The target is a demethylase from Bacteroidales.

Target sequence: MAKVYENKKGFKVIQATRGEMICALSEYGCVGICDSCGSSNCQDGFYIAVLNRWYCSDCFHKWYARAKRYASDEYVENKNFELYKAVLGIY

Starting antibody Fv, numbered sequentially along each chain: VH: QVQLVQSGAEVKKPGASVKVSCKASGYTFEYFAIHWVRQAPGQGLEWMGRILPYYDDTKYAPRLQDRVTMTRDTSTSTVYMELSSLRSEDTAVYYCARLKNFRESYWGQGTTVTVSS VL: DVVMTQSPLSLPVTLGQPASISCKSSQSLLHDDSVTFLNWFQQRPGQSPRRLIYEVSKLASGVPDRFSGSGSGTDFTLKISRVEAEDVGVYYCMQSLYYPYTFGQGTRLEIK

Computed backbone of the complex, before any changes:
Amino acid sequence: MAKVYENKKGFKVIQATRGEMICALSEYGCVGICDSCGSSNCQDGFYIAVLNRWYCSDCFHKWYARAKRYASDEYVENKNFELYKAVLGIY
Amino acid sequence: QVQLVQSGAEVKKPGASVKVSCKASGYTFEYFAIHWVRQAPGQGLEWMGRILPYYDDTKYAPRLQDRVTMTRDTSTSTVYMELSSLRSEDTAVYYCARLKNFRESYWGQGTTVTVSS
Amino acid sequence: DVVMTQSPLSLPVTLGQPASISCKSSQSLLHDDSVTFLNWFQQRPGQSPRRLIYEVSKLASGVPDRFSGSGSGTDFTLKISRVEAEDVGVYYCMQSLYYPYTFGQGTRLEIK
């Protein structure tokens, strides 16, 4: 089951498999590839609301290590997060 | 508590149009596509199309695309399906449904449309 | 359009006995080696359809586990391990990978 991924930096993140993303979000253009590296072989990954992207686990951790939060991103991040929580069935 | 409630039965003559409403409640209306499926008497199910209210994005079955229009009113959480140039073979029960590729589906109660001269 | 072909179209069954319904698609329903977009619906007499199964074998909410689905690619099966009186109705497979979505012809399950 897809679930909210808690993190120390406070990013709005959902841990979801490739299959979970395809199944729930095909109507929103999810095609089941890592949006960072383009791989279709990764099963585990994370939806990153501030980017509106799904990354495989390796690409997520690379991004997370360098990522910084900016106040100007909060509106878009929250909007994306609420949409994806609802569509992925997270309450 | 998700509910889809459709407008009532219609009797139409050939060449007329019909507009069926589907009011959604119990969820964030704009986030989920609403599909329309019809069933002629004694027949199987036929997918007509769907609307994703978030983007006002529609897809129609090619057989019907010249005659069907789907719209939404976000303020009333309602979708509409309009079928024009009605023929006797359009006589059917018309369903709206939330059909995302996930554990759940929710269907309206159906709207009977009868086309007769 | 993807053609969905069910067999049998009529299925009389004795209460408590198993039932099996076949569905074949004219194209593979597997998307990018990840999700297979094959669904099963039940329509009881006088009612709206309801989903039984999504992704070939996953049970929808509130569906009893005497229902099961299997298959891959283009060949799929719905099974009921022990038919109950409430199972009377018409069963449809549906593909949701390609527009337009398409249903099988339906299989009418009746109690003998």
């Amino acid at each position: 089951m897809a679930k909210v991924y808690e993190n120390k930096k406070g990013f709005k993140v959902i841990q979801a498999t490739r299959g979970e993303m395809i199944c729930a979000l095909s109507e929103y253009g999810c095609v089941g590839i890592c949006d960072s590296c383009g791989s279709s072989n990764c099963q585990d990954g994370f939806y990153i609301a501030v980017l509106n992207r799904w990354y495989c686990s390796d690409c997520f951790h690379k991004w997370y290590a360098r990522a910084k939060r900016y106040a100007s991103d909060e509106y878009v991040e929250n909007k994306n997060f609420e949409l994806y929580k609802a569509v992925l069935g997270i309450y | 508590q998700v509910q889809l409630v459709q407008s009532g039965a219609e009797v139409k003559k050939p060449g007329a149009s019909v507009k069926v409403s589907c009011k959604a409640s119990g969820y964030t209306f704009e986030y989920f596509a609403i599909h329309w499926v019809r069933q002629a008497p004694g027949q199987g199910l036929e997918w007509m199309g769907r609307i994703l209210p978030y983007y006002d994005d529609t897809k129609y079955a090619p057989r019907l695309q010249d005659r069907v229009t789907m719209t939404r009113d976000t303020s009333t959480s309602t979708v509409y399906m309009e079928l024009s140039s009605l023929r006797s073979e359009d006589t059917a029960v018309y369903y709206c449904a939330r059909l995302k590729n996930f554990r759940e589906s929710y269907w309206g109660q159906g709207t009977t449309v009868t086309v007769s001269s | 359009d993807v053609v969905m072909t069910q067999s049998p179209l009529s299925l009389p069954v004795t209460l408590g006995q198993p039932a099996s319904i076949s569905c074949k698609s004219s194209q593979s329903l597997l998307h990018d080696d990840s999700v297979t977009f094959l669904n099963w619906f039940q329509q009881r007499p006088g009612q709206s359809p309801r989903r039984l199964i999504y992704e070939v074998s996953k049970l929808a909410s509130g569906v009893p586990d005497r229902f099961s689905g299997s298959g891959s690619g283009t060949d799929f099966t719905l099974k009921i391990s022990r038919v109950e009186a409430e199972d009377v109705g018409v069963y449809y497979c549906m593909q949701s990978l390609y527009y337009p979505y398409t249903f099988g012809q339906g299989t009418r399950l009746e109690i003998k």

All structures and effects described here are computed predictions rather than measurements, and real binding may differ.

## VH Y31W

What does Y31W do in the first binding loop of VH, CDR-H1?

Predicted affinity falls relative to the starting design, which remains the reference. VH Tyr31 lies against the target's helical Glu82, Leu83 and Ala86, and makes a backbone hydrogen bond to target Tyr28. With tryptophan there is no reliable placement of the antibody, perhaps because the larger ring fits this surface poorly.

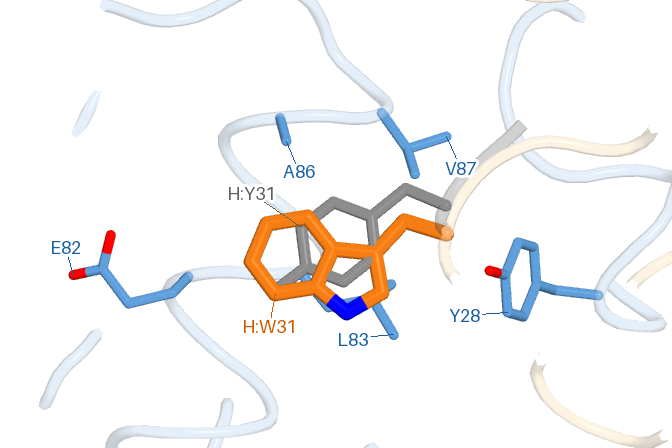
VH Y31W, with the old side chain gray, the new one orange, and target residues including Tyr28, Glu82 and Leu83 blue. Only one of the repeated predictions is pictured each time, with dashes for its possible hydrogen bonds; the text goes by what most predictions agree on, which may be fewer bonds.

## VH A33V and N101R

How does the antibody fare with A33V in CDR-H1 and N101R in CDR-H3?

The modelled interaction gets weaker. In the reference, VH Ala33 only grazes target Glu27, while VH Asn101 rests on target Cys23. Both replacements are larger and may crowd the interface, but the mutant's binding mode is uncertain and neither change is tested alone.

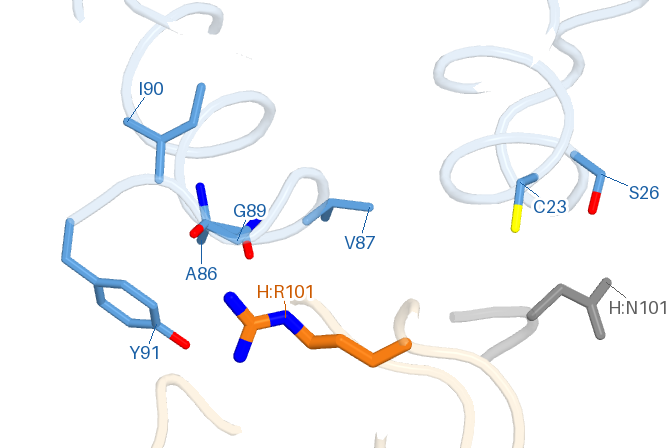
VH N101R, overlaid on the reference pose, near target Cys23, Ser26 and Val87.

## VH F32S and H35R

What if CDR-H1 takes both F32S and H35R?

Predicted binding is far weaker. Serine removes the ring that VH Phe32 sets against target Val87, and arginine replaces VH His35, a hydrogen-bond partner of target Glu27. Arginine could in principle pair with that glutamate, but no dependable structure emerges to suggest that it does.

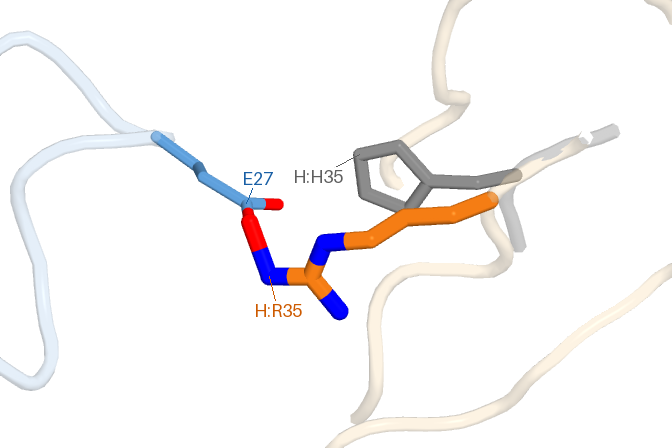
VH H35R beside target Glu27.

## VH Y55H and VL D32Y

What follows from Y55H in CDR-H2 together with D32Y in CDR-L1?

Predicted affinity falls sharply. In the reference, VH Tyr55 leans on target Tyr28, and VL Asp32 has a backbone hydrogen bond to target Arg18. A smaller ring at the first site and a lost negative charge at the second could both matter, though the mutant is too poorly defined to tell.

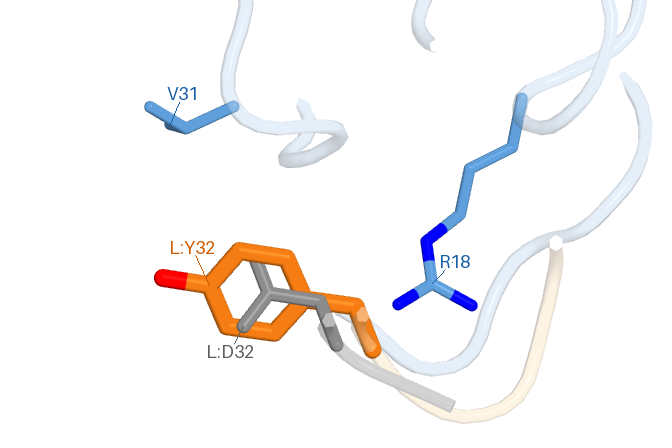
VL D32Y with target Arg18 and Val31.

## VH Y31K and R103L

How do Y31K in CDR-H1 and R103L in CDR-H3 work together?

The modelled interaction gets much weaker, and the complex cannot be placed with confidence. VH Arg103 hardly reaches target Met1, whereas VH Tyr31 covers part of a target helix. Trading that ring for a flexible, charged lysine is the likelier cause, although this pair cannot establish it.

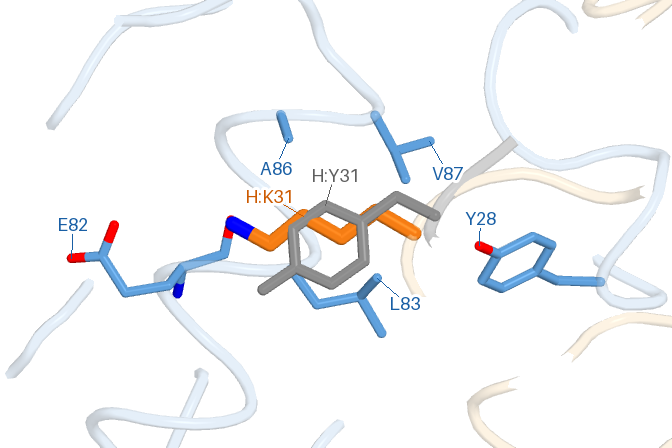
VH Y31K facing target Tyr28, Glu82, Leu83 and Ala86.

## VH Y31D

And what about VH Y31D on its own?

Predicted binding is again far weaker, so the starting design is still the reference. The mutant's contacts are unresolved, but aspartate offers little packing surface and may repel target Glu82. Since tryptophan also does worse, this site seems to suit tyrosine's particular size and shape.

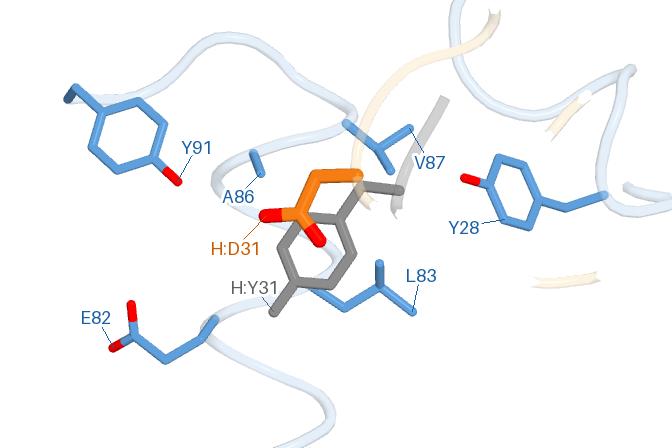
VH Y31D near target Glu82, Leu83 and Ala86.

## VL H31Y and D32S

What happens when CDR-L1 carries H31Y and D32S?

Predicted affinity rises, and this mutant becomes the reference. VL Tyr31 keeps the histidine's contact with target Ile22 and also reaches target Val31, packing against it and hydrogen bonding to its backbone. VL Ser32 retains the backbone hydrogen bond to target Arg18 and adds another bond to that residue. Elsewhere, VH Phe32 gains contact with target Ala86.

Tyrosine's longer reach and serine's compact hydroxyl both plausibly help, but their contributions cannot be separated.

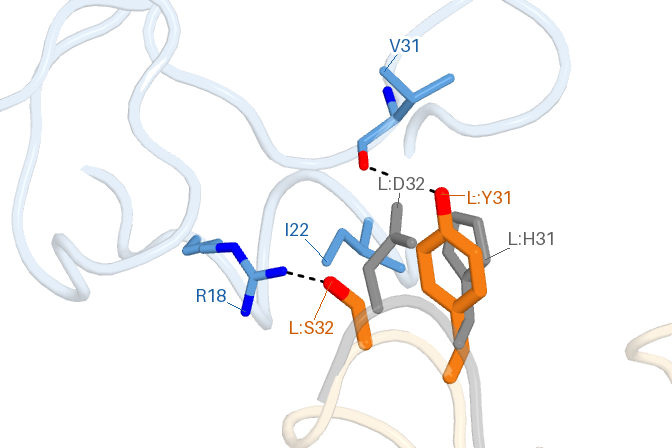
VL H31Y and D32S with target Arg18, Ile22 and Val31.

## VH F32Y and VL Y31H

What comes of pairing F32Y in CDR-H1 with the reversal Y31H in CDR-L1?

Predicted binding is much weaker than for the new reference, with no trustworthy arrangement of the complex. The reversal removes the tyrosine that reaches target Val31, while F32Y adds a hydroxyl to a ring lying on the nonpolar target residues Ala86 and Val87. Either could contribute to the loss.

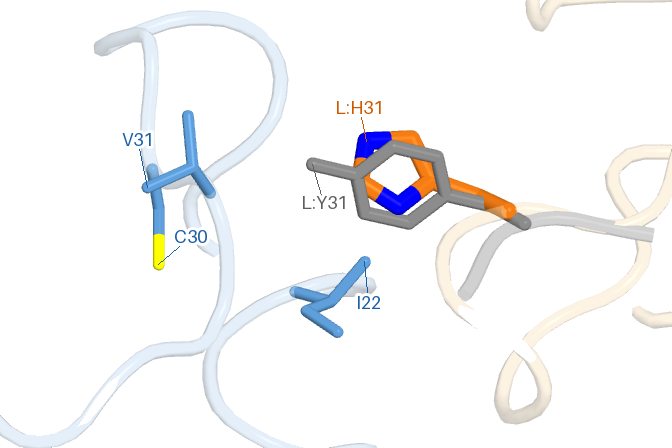
VL Y31H beside target Ile22, Cys30 and Val31.

## VH R50K

Does R50K in CDR-H2 make a difference?

Predicted affinity is about the same. Lysine, like VH Arg50, lies against target Glu27 and forms a salt bridge with it, suggesting that either positive side chain serves here. The reference keeps arginine.

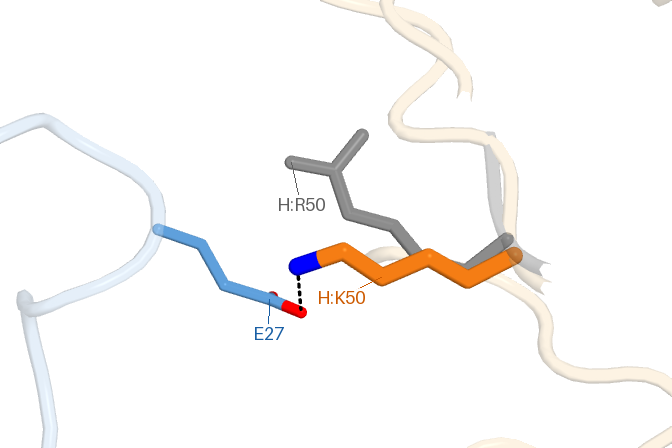
VH R50K next to target Glu27.

## VH K100I and VL E55I

What is the effect of K100I in CDR-H3 combined with E55I in CDR-L2?

The modelled interaction is essentially unchanged, and neither change is kept. VH Lys100 contacts target Val87, whereas isoleucine there contacts target Glu27. VL Ile55 sits on target Cys23 as the glutamate does. Neither original charge appears essential, although opposing effects could be cancelling.

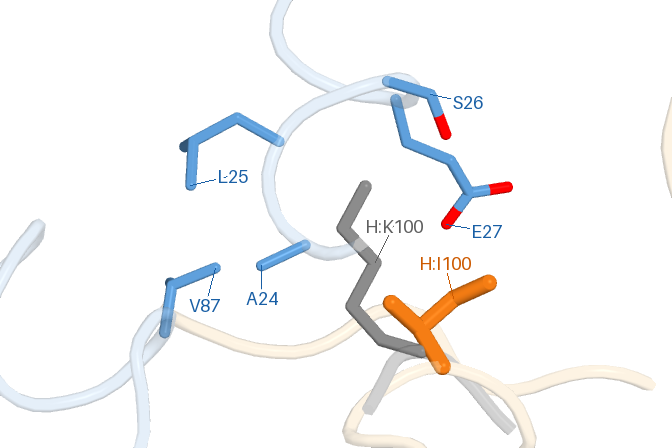
VH K100I among target Ala24, Glu27 and Val87.

## VH F32Y and Y54R

How does F32Y in CDR-H1 behave alongside Y54R in CDR-H2?

Predicted affinity falls. VH Tyr32 stays on target Val87 and exchanges packing against target Ala86 for a hydrogen bond to its backbone. VH Arg54 keeps the tyrosine's target partners, Tyr28 and Leu83, and VH Phe102 gains contact with target Gly89.

These contacts do not readily explain the loss. Both mutants containing F32Y do worse, but each carries a second change.

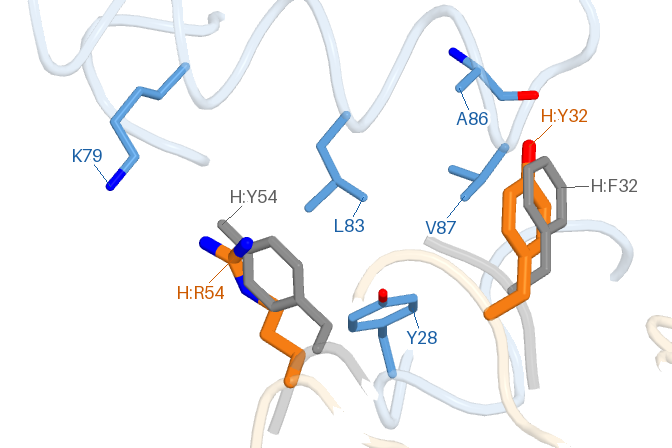
VH F32Y and Y54R with target Tyr28, Leu83, Ala86 and Val87.

## VL S34W

Where does S34W in CDR-L1 leave the design?

The modelled interaction gets far weaker. VL Ser34 only brushes target Arg18, Gly19, Ile22 and Gln43. Tryptophan presses against Arg18 and Gln43, but VL Ser32 loses a hydrogen bond to that same arginine. The bulky ring may be disturbing a useful polar contact next door.

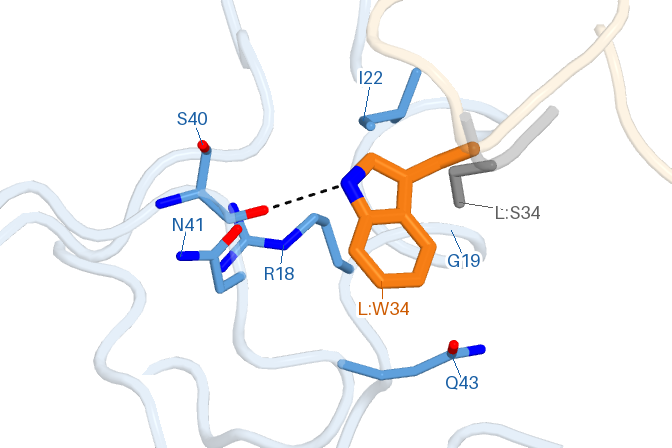
VL S34W near target Arg18, Gly19, Ile22 and Gln43.

## VH K100H

What does K100H do in CDR-H3?

Predicted binding is stronger, and the change joins VL H31Y and D32S in the reference. Where VH Lys100 lies against target Val87, histidine settles on target Ala24. A compact, largely neutral ring may suit these nonpolar helix residues better than a long, charged chain. Removing the charge may not be enough, since the earlier mutant with isoleucine here brings no gain.

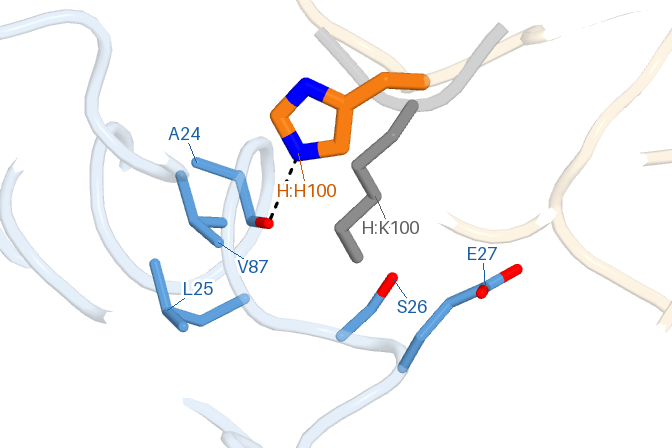
VH K100H with target Ala24, Glu27 and Val87.

## VH F102L and VL S32D

What results from F102L in CDR-H3 plus the reversal S32D in CDR-L1?

Predicted affinity holds roughly steady, so the reference stays. VH Phe102 scarcely meets target Leu88 and Gly89, while leucine nestles against target Cys23, Ala24 and Leu88. VL Asp32 keeps the backbone bond to target Arg18 and replaces serine's other hydrogen bond with packing and a salt bridge. The added contacts bring no net benefit, and do not reveal why.

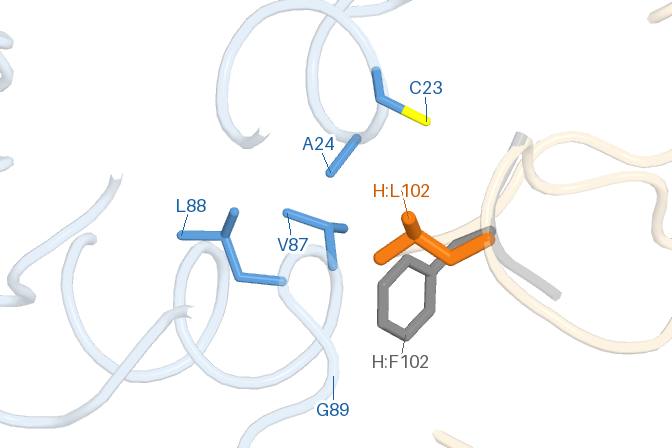
VH F102L beside target Cys23, Ala24, Leu88 and Gly89.

## VH F102L and VL S34V

And if VH F102L comes with S34V in CDR-L1?

The modelled interaction gets stronger, and both changes enter the reference. VH Leu102 again fits against target Cys23, Ala24 and Leu88. VL Val34 turns serine's glancing touch on target Gly19 into packing, and VH Asn101 gains a hydrogen bond to the backbone of target Cys23.

Glycine leaves a helix surface open, which a small branched side chain may cover without tryptophan's bulk. Neither change is tested alone, however, so the gain belongs to the pair.

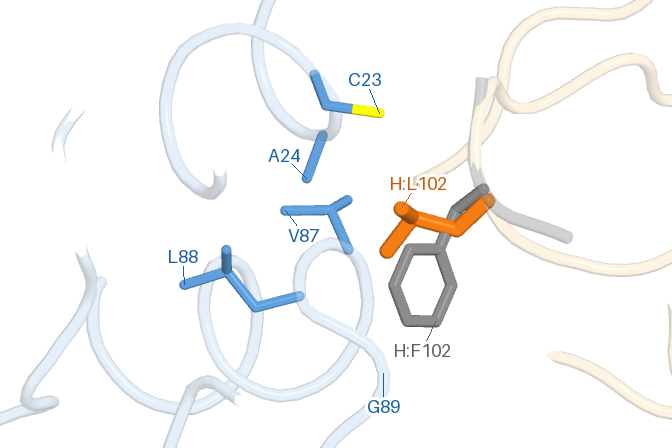
VH F102L among target Cys23, Ala24, Val87 and Leu88.

## VL S32Y

How does the design respond to S32Y in CDR-L1?

Predicted affinity falls steeply, and serine stays. VL Tyr32 loses serine's hydrogen bonds to target Arg18 and merely skims that residue and target Val31. VL Val34 shifts from target Gly19 to Arg18 and Ile22, and VH Asn101 loses a hydrogen bond to target Ser26. The large ring seems to unsettle the interface beyond its own site.

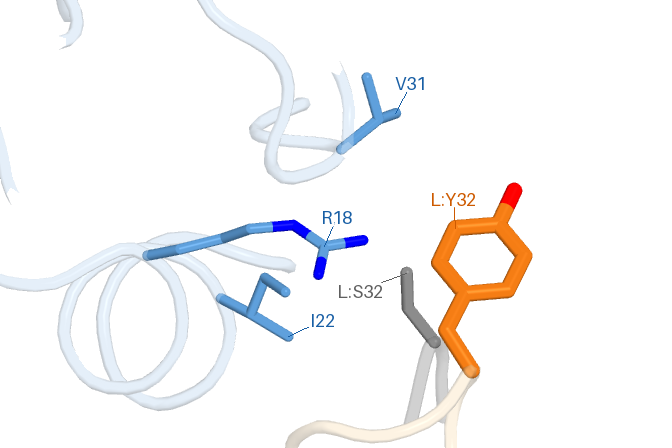
VL S32Y near target Arg18, Ile22 and Val31.

## What the target asks of a binder

The best design overall carries VH K100H and F102L with VL H31Y, D32S and S34V, and its predicted binding is far stronger than that of the starting design, with a confidently modelled interface.

Its sequence is: VH: QVQLVQSGAEVKKPGASVKVSCKASGYTFEYFAIHWVRQAPGQGLEWMGRILPYYDDTKYAPRLQDRVTMTRDTSTSTVYMELSSLRSEDTAVYYCARLHNLRESYWGQGTTVTVSS VL: DVVMTQSPLSLPVTLGQPASISCKSSQSLLYSDVVTFLNWFQQRPGQSPRRLIYEVSKLASGVPDRFSGSGSGTDFTLKISRVEAEDVGVYYCMQSLYYPYTFGQGTRLEIK

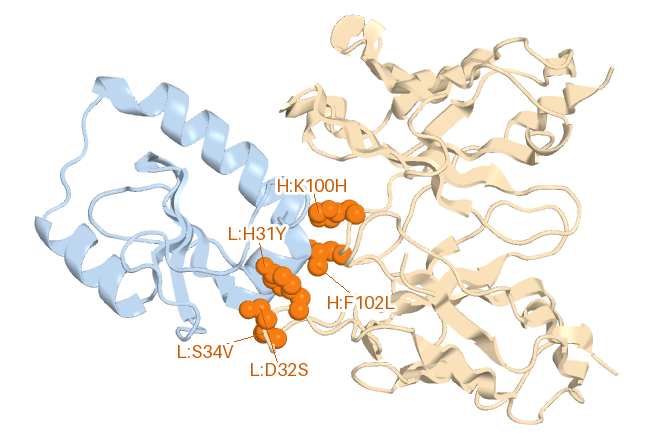
The final complex, with the target pale blue, the antibody pale orange and side chains that differ from the start as orange spheres.

On VH, the predictions favor aromatic rings over the target's Tyr28 and its helix from Glu82 to Val87, supplied by Tyr31, Phe32, Tyr54 and Tyr55 with support from Leu52. Target Glu27 takes a hydrogen bond from VH His35 and a positive partner at VH position 50, either arginine or lysine.

In CDR-H3, they favor side chains of moderate size. In the final model, VH His100 touches target Ala24 and Val87 and bonds to the latter's backbone, VH Asn101 bonds to target Cys23 and Ser26, and VH Leu102 covers target Cys23, Ala24 and Leu88.

On VL, the preferred combination is Tyr31 reaching target Val31, a small polar residue at position 32 for target Arg18, and Val34, Val35 and Phe37 along the target helix from Gly19 to Cys23.

The predictions argue against bulky rings at VL positions 32 and 34, and against replacing VH Tyr31. Less certainly, because the changes come in pairs, they also discourage altering VH Phe32, His35, Tyr54 or Tyr55.